Student: Which surface does this nanobody cover on its target, a PadR N-terminal domain-containing transcription regulator from Lachnospiraceae?

The target sequence is: MKKAVIEMLILKLLSESDMYGYQITQEFKKRSNQQFTVLEGSMYPILYRLADMGCISFYEKKTGVRKTRVYYHIEKLGSERLEEMKEEFYHAVEVAGFLLESKEGECIGEPGAKLGGI

The starting nanobody is: EVQLVESGGRLVRTGGSLRLSCAASGFTSDRYIVGWFRQAPGKEREVVAAILAANGVPWHADFVKGRFTISRDNAKNTVYLQMNSLKPEDTAVYYCAARDLANIDGDYDYWGQGTQVTVSS

Structure prediction before any mutation:
């Protein structure tokens, strides 16, 4: 799965609640019925980029005497980016679906054109 | 292996300022976080601030917000804790610590020796 899609899905999960890194990976597994996993090597660079951009922040939460967890929190800029990415993604799926199923001479949005699959 | 060495702890007066340094080396990836902890006599060790090793994005505990600032040098091998408006309750041994963000136990695996900060009234 491409980094842009993983980024969008991370922002989606964080829009529901603050999560720590391992929790994010488990939510991907759980919600996809084990059909989608994100390697930590792919996830942390995306989290760092989102934090550097101001789309998310992190904080430490004490979980024991010498133990903390790093939680991630979506910021307003991150929520706005998520909505932009969702719109772009669904539009790309619509256009790609049409092109994959179209016949020579057909054009999206014209009379007689078929929508691509959902 | 990851190695952390603190320096800069000393006696200062209330209202004073102090900068702690942590020389950090041996990271095998860019997914480490470096944190400052403190422990006063008879109290539990507590996290003060943390910084993402890869890009320098910081976090500060609420009880030090506005007074302490964590930062790093451009070479990414020294982490600082700038401490301003010091109070007697900031008296503690300060520890630099690091962990891999993938560590689900939340344990900081690597610790420095500690540096004593004493704030006199």
């Amino acid at each position: 799965m491409k980094k842009a899609v993983i980024e969008m899905l991370i922002l989606k999960l964080l829009s529901e609640s603050d999560m720590y890194g391992y929790q994010i990976t488990q939510e991907f597994k759980k919600r996809s019925n084990q059909q989608f996993t994100v390697l930590e090597g792919s996830m942390y660079p995306i989290l760092y980029r989102l934090a550097d951009m101001g789309c998310i922040s992190f904080y430490e939460k004490k979980t024991g005497v010498r133990k903390t967890r790093v939680y991630y929190h979506i910021e307003k800029l991150g929520s706005e980016r998520l909505e932009e990415m969702k719109e772009e993604f669904y539009h790309a799926v619509e256009v790609a679906g049409f092109l994959l199923e179209s016949k020579e001479g057909e054009c999206i949005g014209e009379p007689g054109a078929k929508l691509g699959g959902i | 292996e990851v190695q952390l060495v603190e320096s800069g702890g000393r006696l200062v007066r209330t209202g004073g300022s102090l900068r702690l340094s942590c020389a950090a080396s041996g990271f095998t990836s860019d997914r480490y976080i470096v944190g400052w902890f403190r422990q006063a006599p008879g109290k539990e060790r507590e996290v003060v601030a943390a910084i993402l090793a890869a890009n320098g994005v910081p976090w500060h505990a609420d009880f030090v917000k506005g007074r302490f600032t964590i930062s790093r040098d451009n070479a990414k091998n020294t982490v600082y804790l700038q401490m301003n408006s010091l109070k007697p309750e900031d008296t503690a041994v300060y520890y630099c610590a690091a962990r891999d963000l993938a560590n689900i136990d939340g344990d900081y695996d690597y610790w420095g020796q500690g540096t004593q900060v004493t704030v006199s009234s």

Tutor: It covers a helical patch bearing the target's Tyr44 and Tyr48, and strands carrying Phe58, Glu60, Thr68 and Val70. All structures and outcomes here are computed predictions, untested by experiment. Numbering is sequential along each chain. Substituted residues are always the nanobody's, and their partners the target's.

Student: In CDR2, Val57 rests on Ala51 and Phe58. In CDR3, Gly106 shares a backbone hydrogen bond with Thr68. What do Val57 to Ile and Gly106 to Arg do?

Tutor: The variant scores above the start and becomes the parent, on which further substitutions build. Ile57 keeps the same partners and Arg106 has no steady one, while the nanobody's Arg99 gains contacts with Thr68 and Val70. Neither substitution can be credited alone.

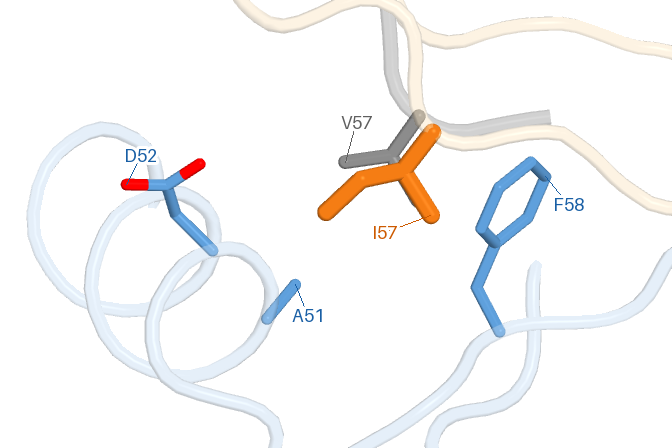
Val57 to Ile is shown near Ala51 and Phe58, with the old side chain gray, the new one orange and target residues blue. Dashes in these pictures mark polar contacts in a single prediction; the text goes by what most predictions agree on, which may be fewer bonds.

Student: What about Arg31 to Phe, Leu52 to Ile, Ile57 to Val and Ile104 to Asp? Arg31, in CDR1, bonds to Gly41's backbone, Leu52 touches Tyr48 and Phe58, and Ile104 lies against Gly21, Tyr22, Glu40 and Tyr44.

Tutor: Together they are expected to enhance affinity, and all carry forward. Phe31 meets Tyr48, Ile52 keeps both aromatic partners, and Val57 touches Phe58. Asp104 hydrogen-bonds to Tyr44 and Gly21's backbone, and pairs backbones with Val70. That site seems to suit a hydrogen-bond acceptor, though its share of the gain is unknown.

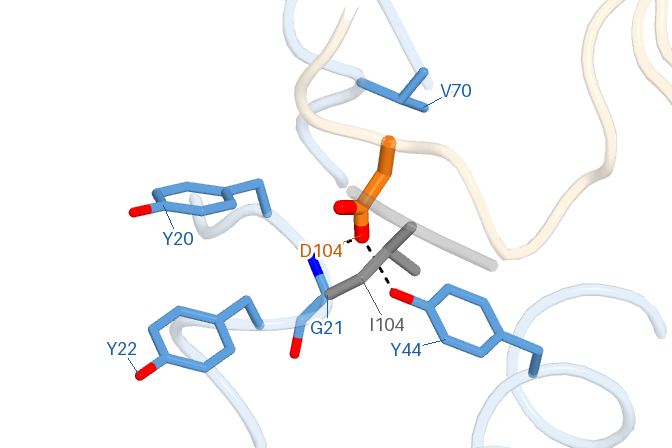
Ile104 to Asp is shown among Gly21, Tyr44 and Val70, with the old nanobody laid onto the new pose.

Student: Arg99, in CDR3, forms a salt bridge with Glu60, hydrogen-bonds to Thr68 and touches Val70. How does Arg99 to Ser fare?

Tutor: It scores far below the parent, with no reliable placement on the target. Short, uncharged serine probably cannot link those strand residues.

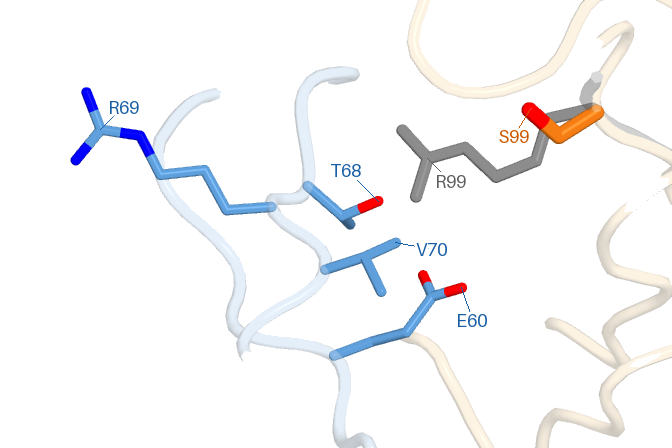
Arg99 to Ser is overlaid on the parent's pose near Glu60, Thr68 and Val70.

Student: And Arg99 to Ile with Ile51 to Tyr, where Ile51 only grazes Phe58?

Tutor: The pair is expected to hurt greatly, and the geometry is uncertain. Isoleucine's side chain offers no polar bonds, a likely cause, although Tyr51 may contribute.

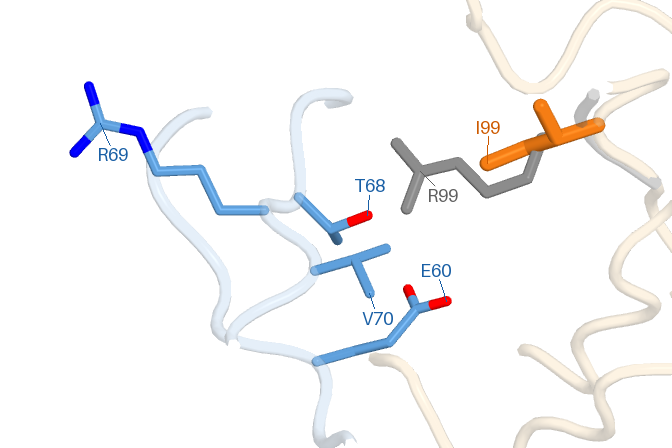
Arg99 to Ile appears on the parent's pose beside Glu60 and Thr68.

Student: Val57 touches Phe58, and Asp104 bonds to Gly21, Tyr44 and Val70. What follows from Val57 to Ala with Asp104 to Thr?

Tutor: They are expected to reduce affinity sharply. Ala57 scarcely reaches Phe58, Thr104 keeps the Gly21 and Val70 bonds but loses Tyr44, and Ile52 leaves Tyr48. Either thinner packing or the missing bond could be responsible.

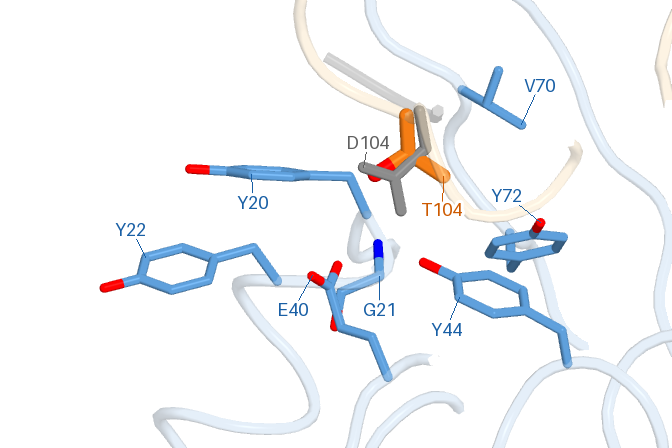
Asp104 to Thr is shown with Gly21, Tyr44 and Val70.

Student: Asn55 touches Asp52, while Tyr108 lies against Glu60 and hydrogen-bonds to it. What of Asn55 to Glu with Tyr108 to Asn?

Tutor: This scores far below the parent and yields no dependable complex. Glu55 might repel the target's Asp52, and Asn108 may fall short of Glu60.

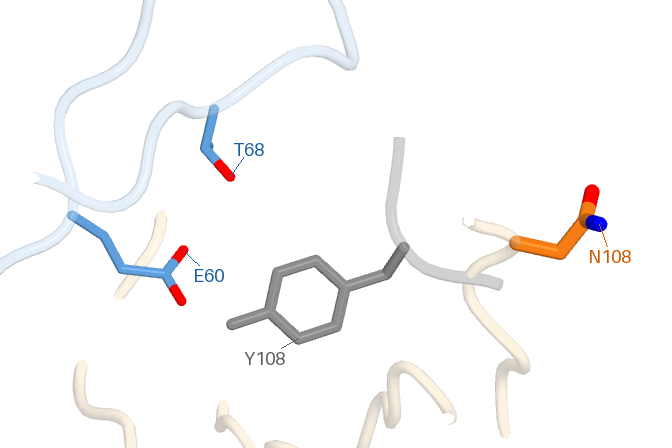
Tyr108 to Asn is placed on the parent's pose near Glu60 and Thr68.

Student: Consider Pro58 to Thr, Arg99 to Glu, Ala102 to Asp and Asp107 to Tyr. Pro58 grazes Phe58, Arg99 pairs with Glu60, Ala102 brushes Glu40 and Tyr44, and Asp107 touches Arg66.

Tutor: The set is expected to hurt badly, leaving its position unresolved. Charge reversal beside Glu60 is a plausible cause, but is not isolated.

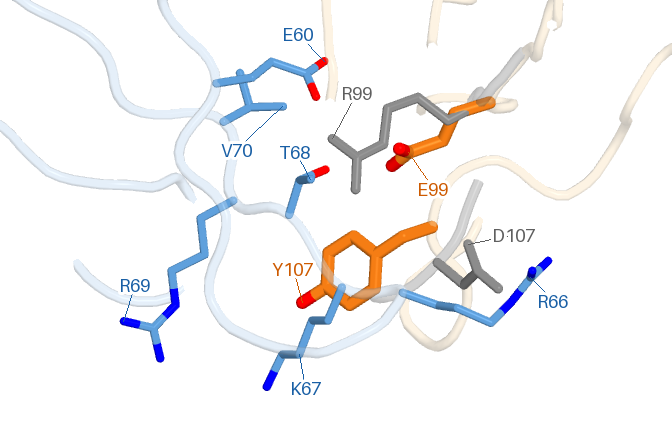
Arg99 to Glu and Asp107 to Tyr are overlaid on the parent's pose near Glu60 and Arg66.

Student: Asp105 touches Tyr20 and forms salt bridges with Lys67 and Arg69, while Ala54 lacks a regular partner. How about Ile51 to Gly, Ala54 to Tyr, Asp104 to Ser and Asp105 to Tyr?

Tutor: That variant scores far below the parent, without a trustworthy arrangement. Removing both aspartates may strip CDR3 of polar anchors.

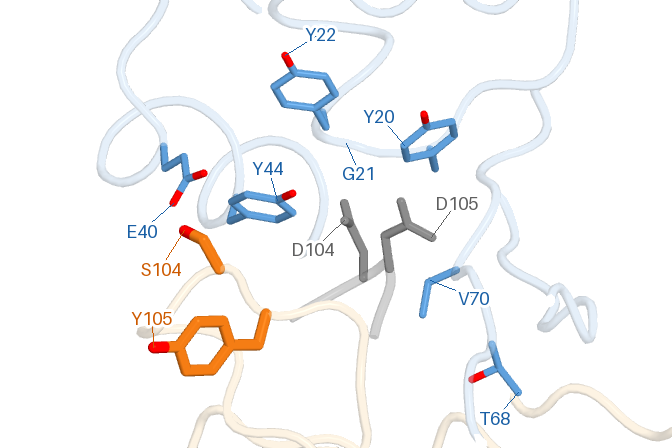
Asp104 to Ser and Asp105 to Tyr appear on the parent's pose by Tyr20, Gly21 and Tyr44.

Student: And Ile52 to Phe, Asp104 to Ser, Arg106 to Gly and Tyr108 to Glu? Ile52 touches Tyr48 and Phe58, and in this parent Arg106 pairs backbones with Thr68.

Tutor: They are expected to reduce affinity greatly. The new contacts are uncertain, but Glu108 could repel Glu60, and Ser104 may lose aspartate's bonds.

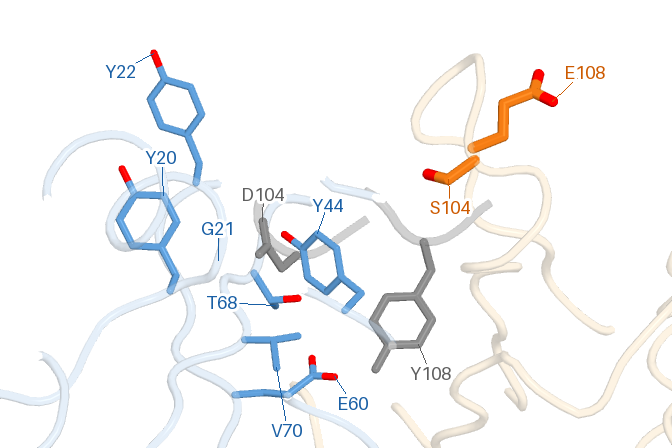
Asp104 to Ser and Tyr108 to Glu are set on the parent's pose near Tyr44 and Glu60.

Student: Ile33, in CDR1, rests on Val70, as do Arg99 and Asp104. What happens with Ile33 to Leu, Arg99 to Tyr, Ala102 to Lys and Asp104 to Thr?

Tutor: The result scores far below the parent and cannot be placed reliably. Losing Arg99 might suffice, so this says little about the others.

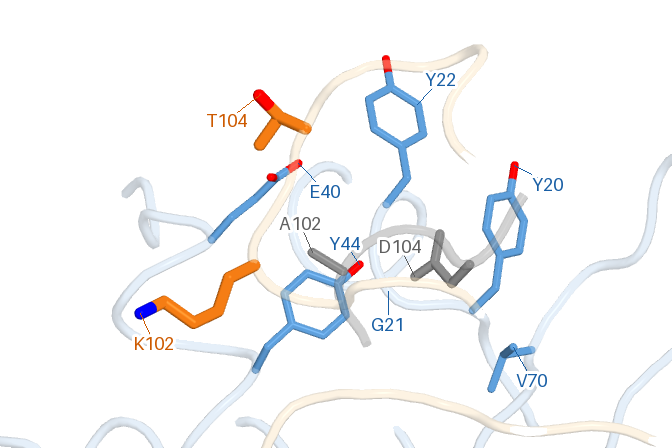
Asp104 to Thr and Ala102 to Lys appear on the parent's pose near Glu40 and Tyr44.

Student: Trp59 lies along the target's Phe58, Tyr59 and Glu60. What about Trp59 to Met with Ala54 to Tyr, Asp104 to Met and Asp107 to Gln?

Tutor: These are expected to hurt severely, and no clear complex emerges. Methionine presumably replaces neither tryptophan's broad ring nor aspartate's hydrogen bonds.

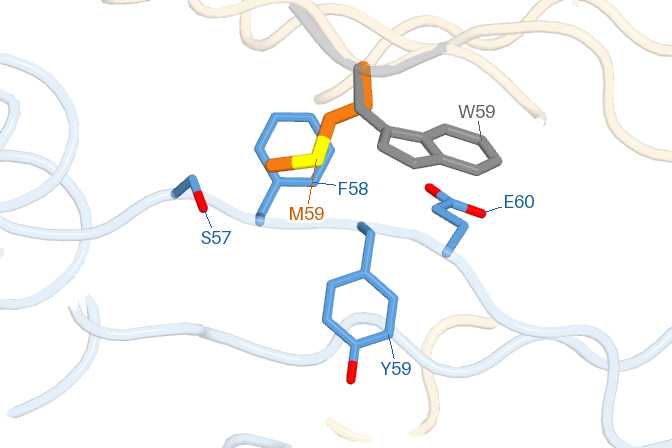
Trp59 to Met is overlaid on the parent's pose along Phe58, Tyr59 and Glu60.

Student: Ala50, Ile52 and Val57 all touch Phe58, and Ala50 also meets Glu60. How do Ala50 to Tyr, Ile52 to Asp, Val57 to Tyr and Asp105 to Gln fare?

Tutor: They score far below the parent, with the orientation in doubt. Two large rings may crowd Phe58, while Asp52 would bring charge to a nonpolar contact.

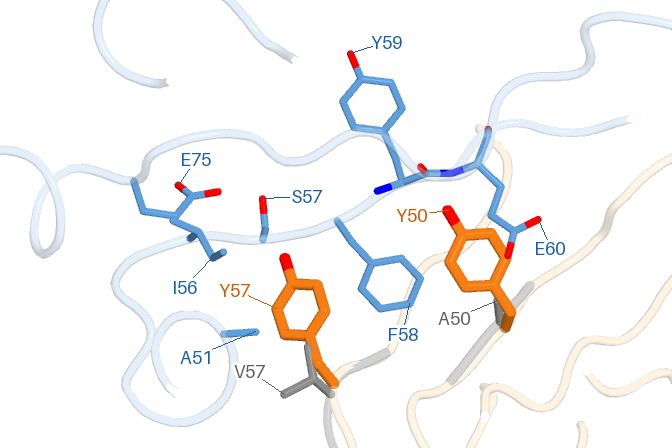
Val57 to Tyr and Ala50 to Tyr are placed on the parent's pose around Phe58 and Glu60.

Student: What of Ile52 to Met alone, against Tyr48 and Phe58?

Tutor: It is expected to help, and this variant becomes the parent. Met52 keeps both partners and adds Ala51, while Ala54 gains a backbone hydrogen bond to Tyr48. The longer, flexible chain probably fills the space between helix and strand better.

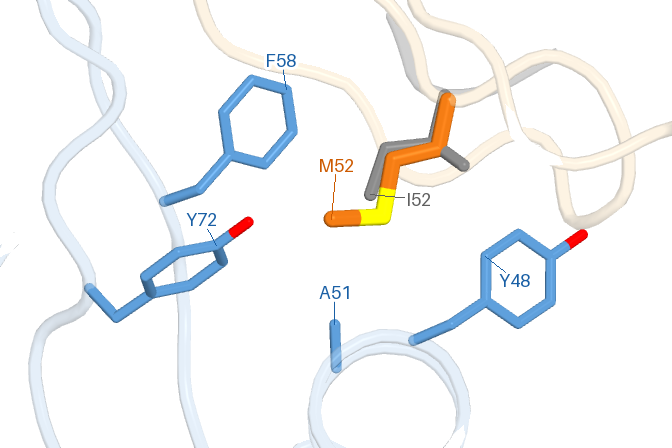
Ile52 to Met is shown among Tyr48, Ala51 and Phe58.

Student: Ala102 now rests on Tyr44, and Arg106 grazes Lys67 and Thr68. What do Ala102 to Asp and Arg106 to Gly do?

Tutor: The variant scores about level with the parent, which stays. Gly106 pairs backbones with Thr68, Asp102 keeps Tyr44 but sits near the negative Glu40, and Asp107 loses its salt bridge to Arg66. Gains and losses may cancel.

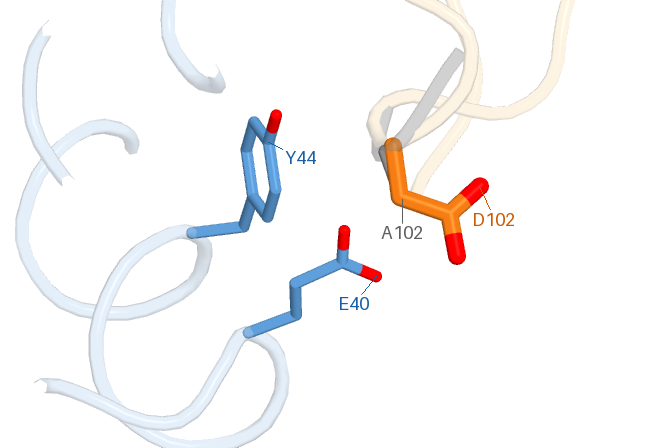
Ala102 to Asp is shown beside Glu40 and Tyr44.

Student: Ala54 touches Tyr48, and Leu101 touches Tyr44 and Tyr48. How about Ala54 to Trp, Arg99 to Lys, Leu101 to Thr and Asp104 to Ser?

Tutor: The combination is expected to reduce affinity greatly. Trp54 adds Arg49, but Thr101 loses Tyr44. Lys99 keeps the Glu60 salt bridge without Thr68 or Val70, and Ser104 trades bonds to Gly21, Tyr22 and Tyr44 for one to Tyr72. Charge alone may not replace arginine, though four substitutions blur that inference.

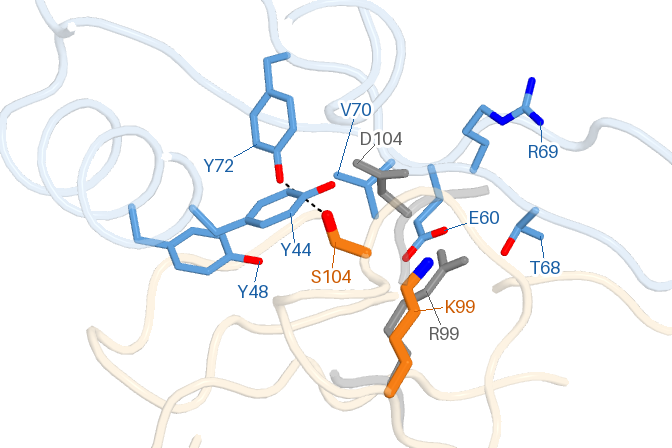
Asp104 to Ser and Arg99 to Lys are shown with Tyr44, Glu60, Val70 and Tyr72.

Student: Asp105 touches Tyr20 and forms a salt bridge with Arg69. What does Asp105 to Trp do?

Tutor: It scores below the parent. Trp105 lies on Tyr20 and Tyr22, giving up Arg69. Elsewhere, Ala54's bond to Tyr48, Ala102's contact with Tyr44 and Asp107's salt bridge disappear, so the bulky ring may shift the interface.

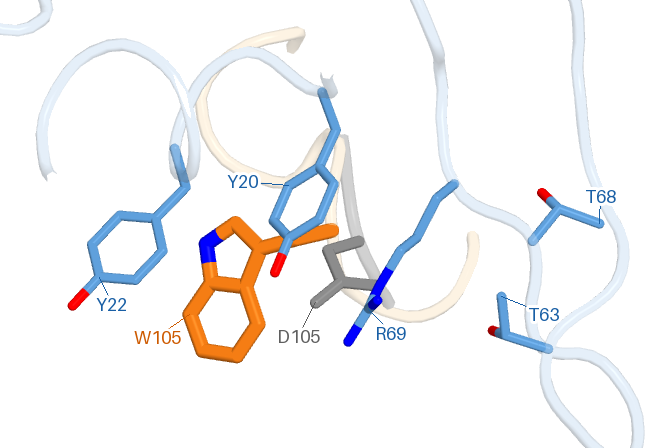
Asp105 to Trp is shown near Tyr20, Tyr22 and Arg69.

Student: And Asp105 to Tyr with Pro58 to Val, at the edge of Phe58?

Tutor: Predicted affinity is about unchanged, and the parent stays. Val58 still only grazes Phe58. Tyr105 also exchanges Arg69 for Tyr22, but without the losses elsewhere, suggesting that this salt bridge is replaceable.

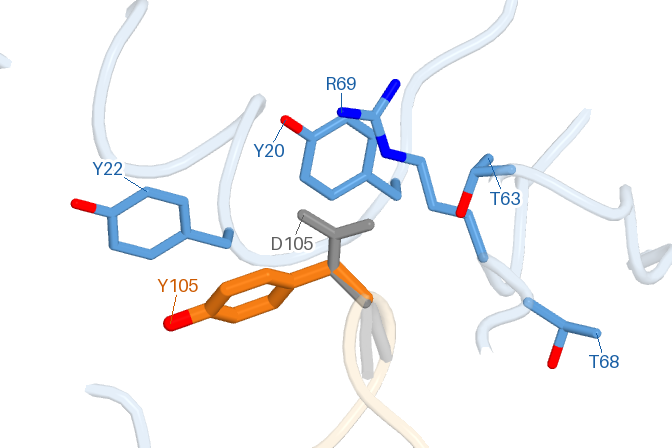
Asp105 to Tyr is shown near Tyr20, Tyr22 and Arg69.

Student: Met52 touches Tyr48, Ala51 and Phe58. How does Met52 to Leu compare?

Tutor: It scores far below the parent. Leu52 misses Ala51, Asp104 loses its bond to Tyr22's backbone, and Asp107 loses its salt bridge. Branched leucine, like isoleucine, seems to lack methionine's reach.

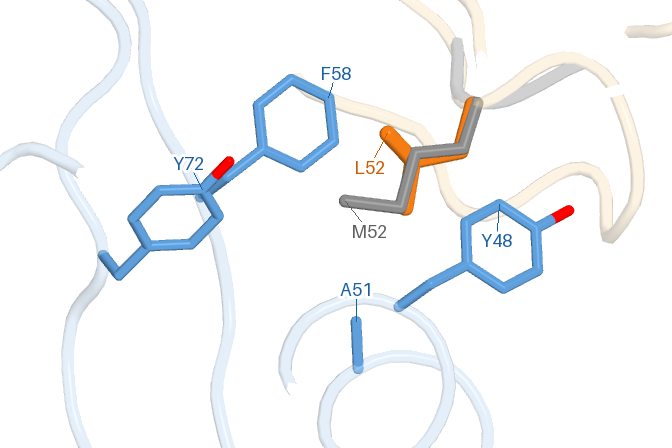
Met52 to Leu is shown among Tyr48, Ala51 and Phe58.

Student: Which variant ranks highest overall?

Tutor: The parent carrying Met52, which scores far above the start. It differs by Arg31 to Phe, Leu52 to Met, Ile104 to Asp and Gly106 to Arg.

Its sequence is: EVQLVESGGRLVRTGGSLRLSCAASGFTSDFYIVGWFRQAPGKEREVVAAIMAANGVPWHADFVKGRFTISRDNAKNTVYLQMNSLKPEDTAVYYCAARDLANDDRDYDYWGQGTQVTVSS

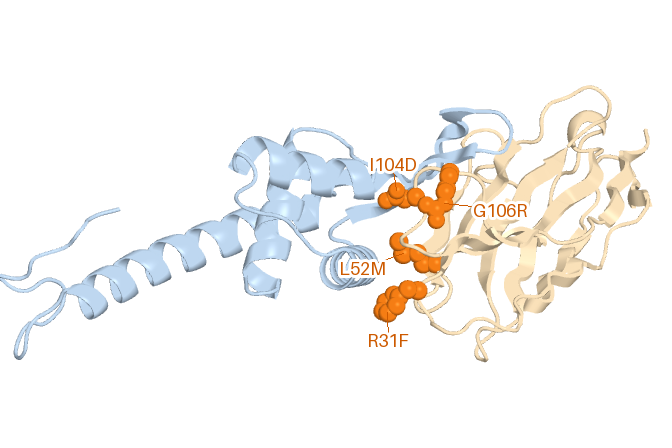
The whole complex shows the target pale blue, the nanobody pale orange and side chains differing from the start as orange spheres.

Student: So what does this target want from a binder?

Tutor: The predictions favor nonpolar cover over the target's Tyr48, Ala51 and Phe58, supplied by the nanobody's Phe31, Val57, Trp59 and especially Met52. In CDR3 they favor Arg99 linking Glu60 to Thr68, Asp104 accepting hydrogen bonds around Gly21 and Tyr44, and Tyr108 against Glu60. Single substitutions support Met52 and Arg99, while the rest is inferred from contacts and combined changes.

Nanobody positions 58, 102, 105 and 106 appear more tolerant. The predictions argue against replacing Arg99, branching at 52 or tryptophan at 105 and, less certainly, against crowding the target's Phe58 or placing acids beside its Glu60.